Nanobody mutants against a helix-hairpin-helix domain-containing protein

The target was a helix-hairpin-helix domain-containing protein from Pseudomonadota, possibly a single domain of it.

Target sequence: TELRTRAKDALLTMEIAREEKVEEVSQDLRELEGVTPELLAKLADGGIHTRDDLADLAVDELVELSGLDEAAARALIIKAREHWFK

Starting nanobody, numbered sequentially along the chain: QVQLVESGGGSVQAGGSLRLSCVASGDTFSIRIYGWFRQAPGKEREGVAALLTRDRSAYYADSVKGRFTVSLDNAKNTVYLQMNSLKPEDTALYYCAAVFRPGRGLYEPEAYSYWGQGTQVTVSA

All structures and binding outcomes here were computed, not measured.

The first mutant, R54S/D55R, changed two CDR2 residues of the starting nanobody, which served as the template. R54 had formed salt bridges with target D56 and E61, and D55 with target R81. The mutant ranked worse. It could not be placed reliably on the target, plausibly because serine gave up the charge pairing and the new arginine faced another positive side chain.

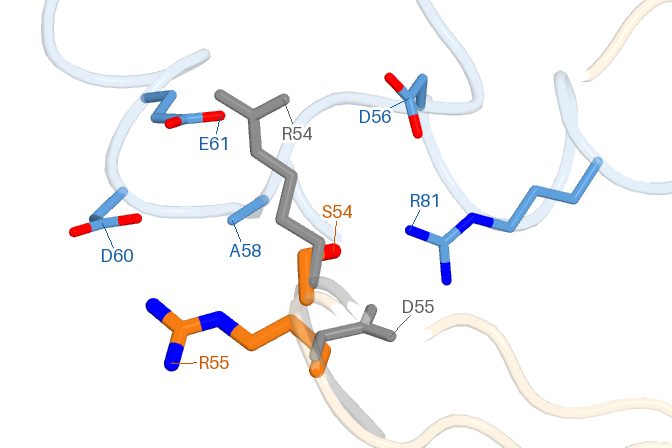
R54S/D55R laid onto the template's pose near target D56, E61 and R81, with old side chains gray, new ones orange and target residues blue. Throughout, dashed lines are the polar contacts of just the one model drawn; some don't hold up in repeat predictions, and the text doesn't count them.

R32N/Y107H replaced CDR1's R32, a salt-bridge partner of target D56, and CDR3's Y107, which had no consistent contact. It underperformed in silico, and its binding mode was uncertain. The likelier cause was N32, which is shorter than arginine and uncharged.

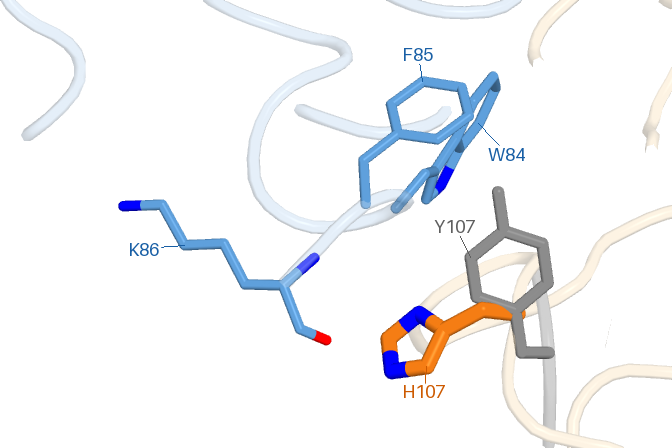
Y107H with target W84, F85 and K86.

In R32H/G103W, the arginine paired with target D56 became histidine, and a CDR3 glycine that grazed target D52 and W84 became tryptophan. The modelled interaction got weaker, with no dependable pose. Mostly neutral histidine is a poor substitute in a salt bridge, and the bulky indole may also have crowded the loop.

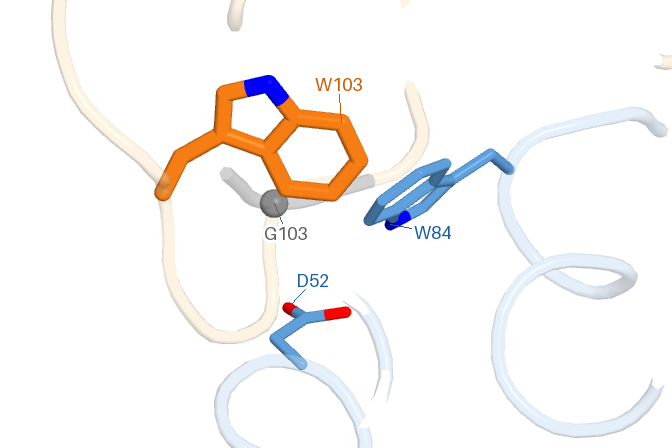
G103W with target D52 and W84.

L52R/Y59F altered two packing residues in CDR2: L52 lay against target R81 and W84, and Y59 against target F85. This mutant came out behind in the prediction and found no clear placement. Y59F removed only a hydroxyl, so suspicion fell mainly on R52, a positive charge introduced beside target R81.

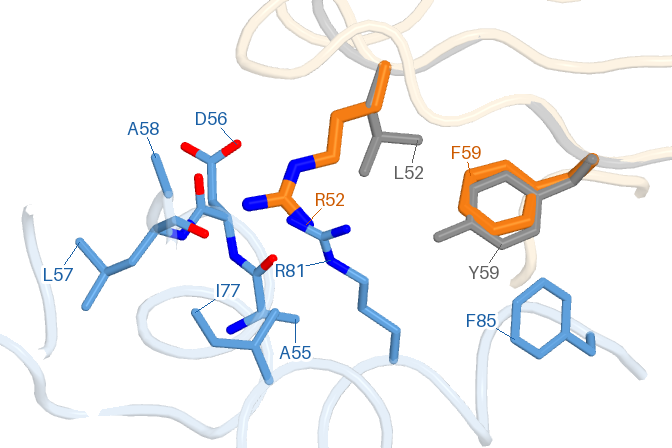
L52R/Y59F overlaid on the template's pose, near target D56, R81 and F85.

D55W/S57K changed two residues that engaged target R81, D55 through a salt bridge and S57 through a hydrogen bond. It was predicted to weaken binding. The pose was unresolved, but trading an acid and a hydroxyl for an aromatic ring and a positive charge probably left the target arginine with unsuitable neighbours.

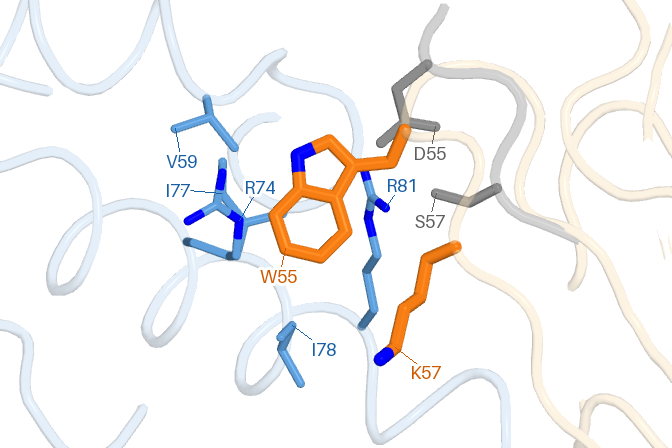
D55W/S57K with target R74, I77, I78 and R81.

Next, R54Y/Y59M replaced the arginine bridging target D56 and E61 and the tyrosine resting on target F85. The pair ranked worse, and no trustworthy complex emerged. Tyrosine may have suited the acidic patch less well than arginine, although the effect of the flexible M59 could not be separated out.

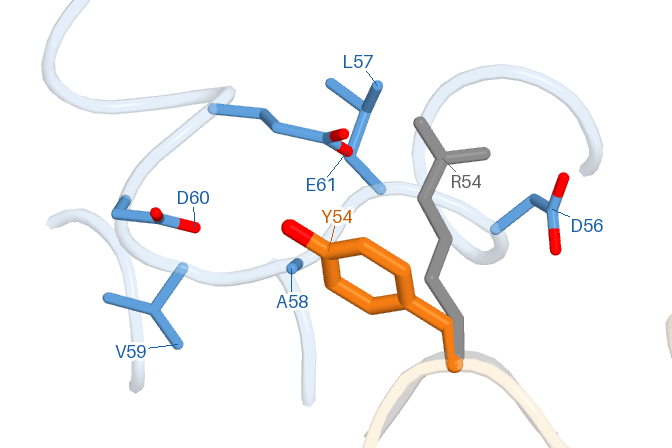
R54Y superimposed on the template's pose, near target D56, A58 and E61.

Y59G/G103N removed the ring that lay on target F85 and added a small amide where glycine had brushed target D52 and W84. This mutant came out ahead in the prediction and became the template. G59 only skimmed target F85, and N103 only skimmed target D52. Elsewhere, the nanobody's L52 gained packing against target F85, while its P102 lost packing against target D56. Removing the tyrosine may have let F85 settle against the leucine, but neither change was tested alone.

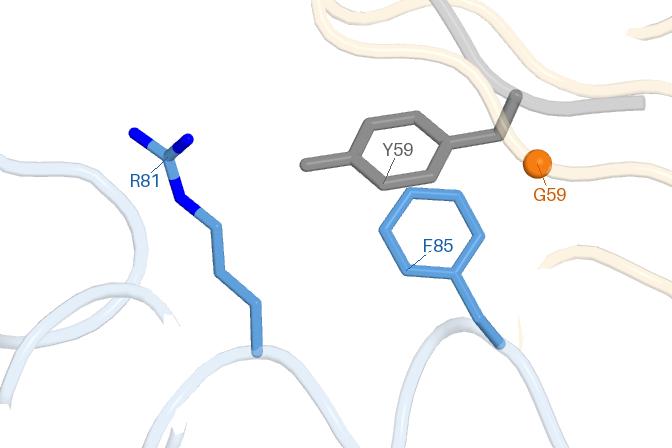
Y59G with target R81 and F85.

On the new template, R32I/G105A exchanged the arginine paired with target D56 and a CDR3 glycine lightly touching target H83 and W84. The modelled interaction got much weaker, and the nanobody's position became uncertain. Isoleucine cannot form a salt bridge, and alanine may have restricted a backbone shape that glycine allowed.

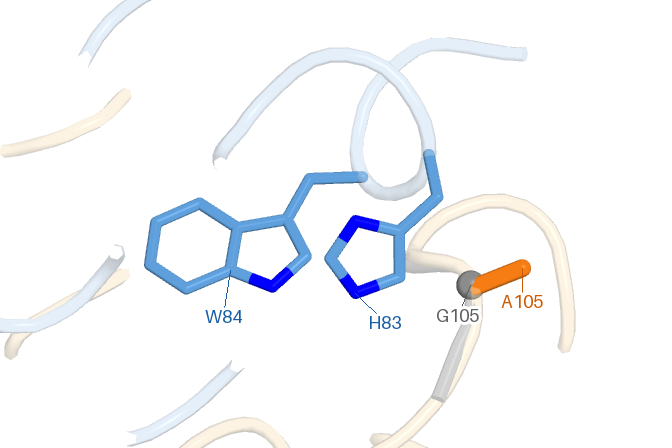
G105A with target H83 and W84.

R54H/G105L changed the same glycine beside target H83 and W84, along with R54, which in this template hydrogen-bonded to the backbone of target D56 and formed a salt bridge with target E61. It underperformed the template in silico. H54 packed against target A58 and hydrogen-bonded to target R81, while L105 lay against target W84, F85 and K86. These new contacts apparently did not make up for losing the arginine's interactions or the glycine's flexibility.

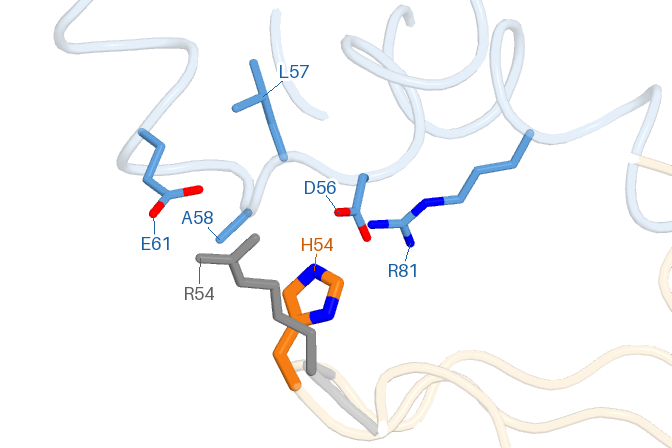
R54H with target D56, A58, E61 and R81.

R104K/Y107S lay entirely in CDR3. R104 had made only glancing contact with target D52 and W84, whereas Y107 by now rested on target F85. The mutant ranked far worse and had no reliable pose. Since lysine kept the positive charge, the loss of aromatic packing at position 107 seemed the more likely cause.

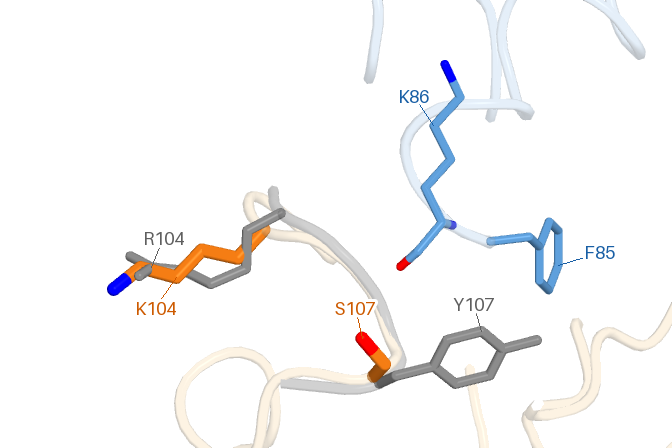
R104K/Y107S laid onto the template's pose, with target F85 and K86.

D55S/N103H replaced the aspartate paired with target R81 and the asparagine at the edge of target D52. It was predicted to weaken binding greatly, and the binding mode was left undefined. Serine lacks the negative charge that complements R81, which could explain the drop, though the larger H103 may have contributed.

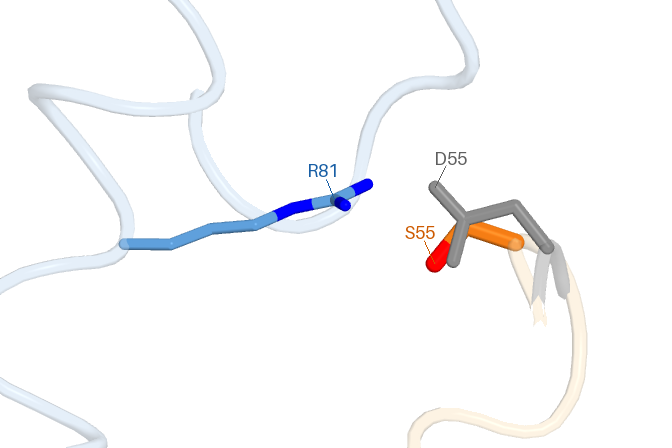
D55S overlaid on the template's pose, with target R81.

L52K/L106M changed two leucines that packed against target W84 and F85. L52 also contacted target R81, and L106 shared a backbone-to-backbone hydrogen bond with target W84. The mutant fell far behind in the prediction, without a convincing placement. Methionine is a fairly mild replacement, whereas lysine probably brought an unwelcome charge between the aromatic rings and R81.

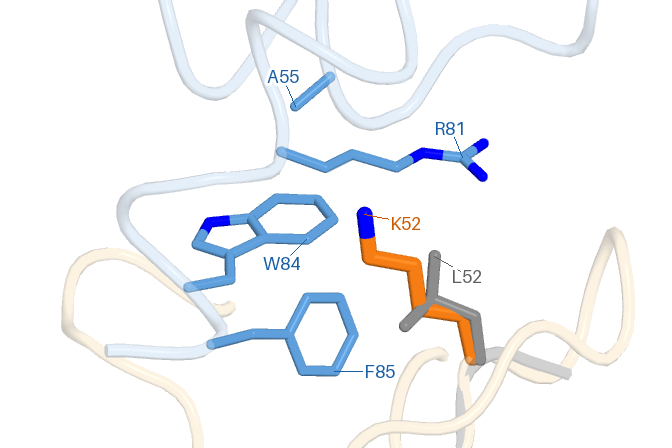
L52K superimposed on the template's pose, with target R81, W84 and F85.

R104L/L106G put leucine in place of the arginine grazing target D52 and W84, and glycine in place of the leucine lying on target W84 and F85. It underperformed by a wide margin in silico, and its pose was unsettled. Glycine can still make a backbone hydrogen bond, but it offers no side chain to cover the rings and may have loosened the loop.

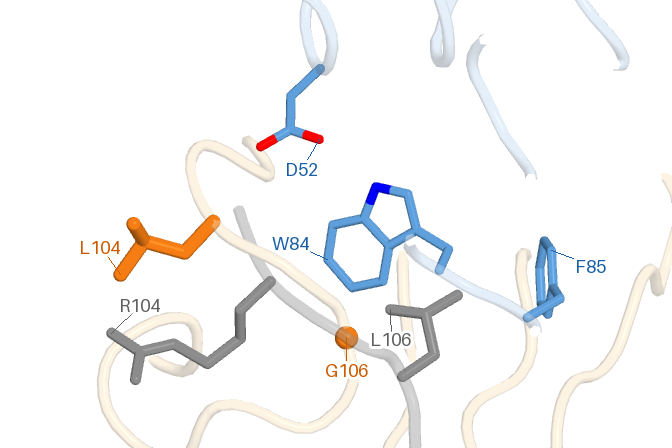
R104L/L106G with target D52, W84 and F85.

In R54S/D55S, serines replaced the arginine that reached target E61 and the D56 backbone, and the aspartate that paired with target R81. The modelled interaction became far weaker, with no well-defined complex. Two short, neutral side chains presumably could not reproduce CDR2's match to the target's charges.

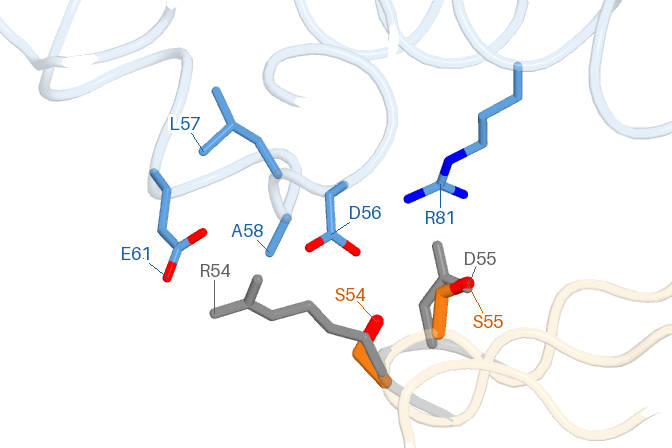
R54S/D55S laid onto the template's pose, near target D56, E61 and R81.

R32Q/R54G changed both arginines around target D56: R32 paired with its side chain, and R54 bonded to its backbone and to target E61. This mutant ranked much worse and could not be positioned with confidence. The acidic patch had lost these positive partners, and glutamine's hydrogen-bonding ability was seemingly not enough to compensate.

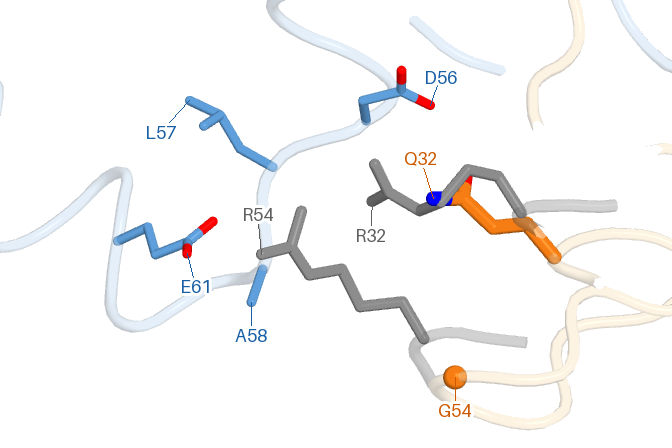
R32Q/R54G with target D56, A58 and E61.

R32L/G105A again replaced the salt-bridge partner of target D56 and the glycine near target H83 and W84. It was predicted to weaken binding sharply, leaving the pose in doubt. The result echoed R32I/G105A and fitted a need for charge at position 32, but the shared alanine could also have been responsible.

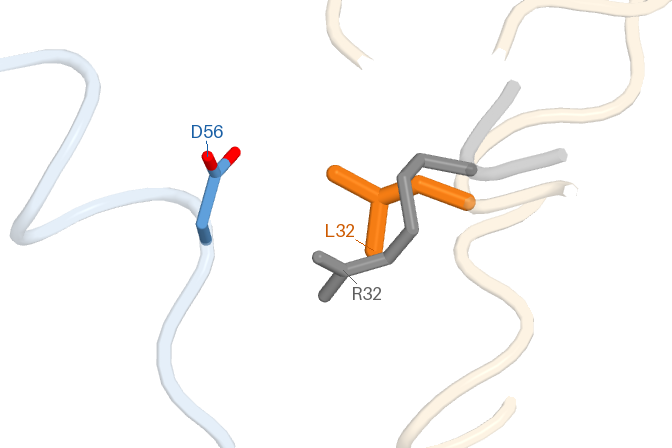
R32L with target D56.

D55E/R104G lengthened the acid paired with target R81 and removed the long side chain that brushed target D52 and W84. It far outperformed the template in silico and took its place. E55 kept the salt bridge with target R81, and the backbone of G104 hydrogen-bonded to target D52. The nanobody's P102 also regained its packing on target D56. Meanwhile, its R54 lost the salt bridge with target E61, its S57 lost the hydrogen bond to target R81, and its R32 came close to the like charge of R81. Glycine may have let CDR3 sit closer while glutamate's reach preserved the charge pair, but the credit could not be divided between them.

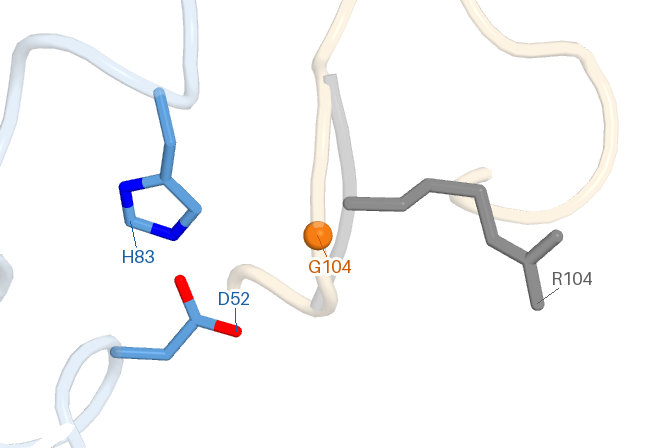
R104G with target D52 and H83.

P102K/L106M changed the proline packed against target D56 and W84, and the leucine that covered target W84 and F85 and bonded to the W84 backbone. It came out far behind in the prediction, with no credible pose, and the template stayed. Although lysine could in principle pair with target D56, losing proline's rigidity and packing may have mattered more. M106 may also have fitted the rings less well.

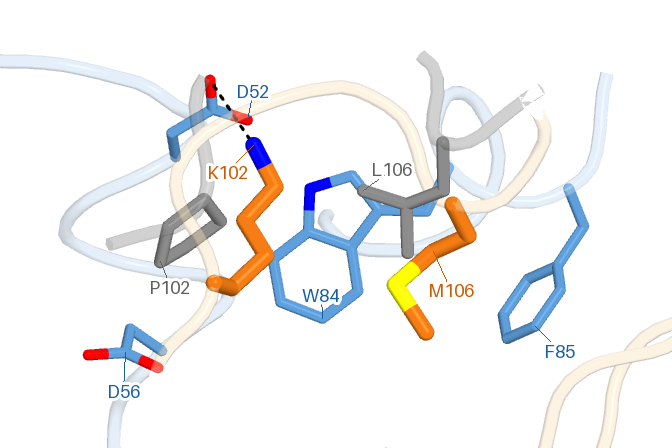
P102K/L106M with target D52, D56, W84 and F85.

The best design overall carried D55E/Y59G/G103N/R104G. It ranked far better than the starting nanobody, and its predicted interface was of moderate confidence.

Final sequence: QVQLVESGGGSVQAGGSLRLSCVASGDTFSIRIYGWFRQAPGKEREGVAALLTRERSAGYADSVKGRFTVSLDNAKNTVYLQMNSLKPEDTALYYCAAVFRPNGGLYEPEAYSYWGQGTQVTVSA

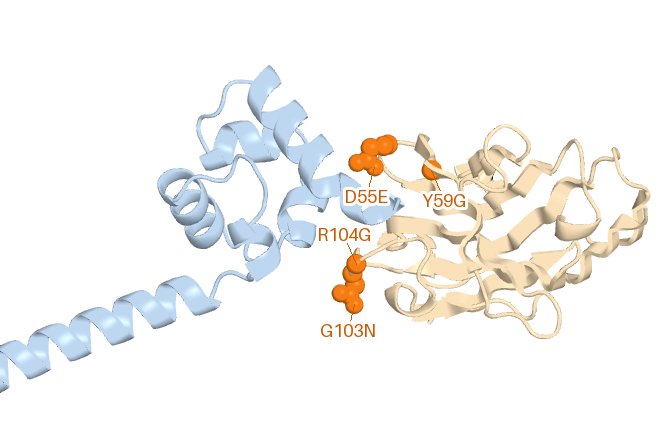
The whole final complex, with the target pale blue, the nanobody pale orange and side chains that differ from the start as orange spheres.

Taken together, the predictions favored a binder that covers the target's helical W84 and F85 with nonpolar side chains and matches the charges beside them. Leucines at nanobody positions 52 and 106 packed on both rings, P102 on target W84 and D56, and Y107 on target F85. The charged contacts called for arginine at 32 opposite target D56 and an acid at 55 opposite target R81, with glutamate in the best design. Arginine was also preferred at 54, where it bonded to the target D56 backbone, although its salt bridge to target E61 appeared dispensable. Backbone hydrogen bonds from nanobody G104 to target D52 and from L106 to target W84 completed the interface, and the best design had glycine at 59 and 105 and asparagine at 103.

The predictions disfavored mutants that removed the charge at nanobody positions 32, 54 or 55, put a positive residue at 52, 55 or 57 near target R81, placed an aromatic ring at 103, enlarged G105, or replaced P102, L106 or Y107. Because every mutant carried two changes, these preferences for individual positions remain inferences.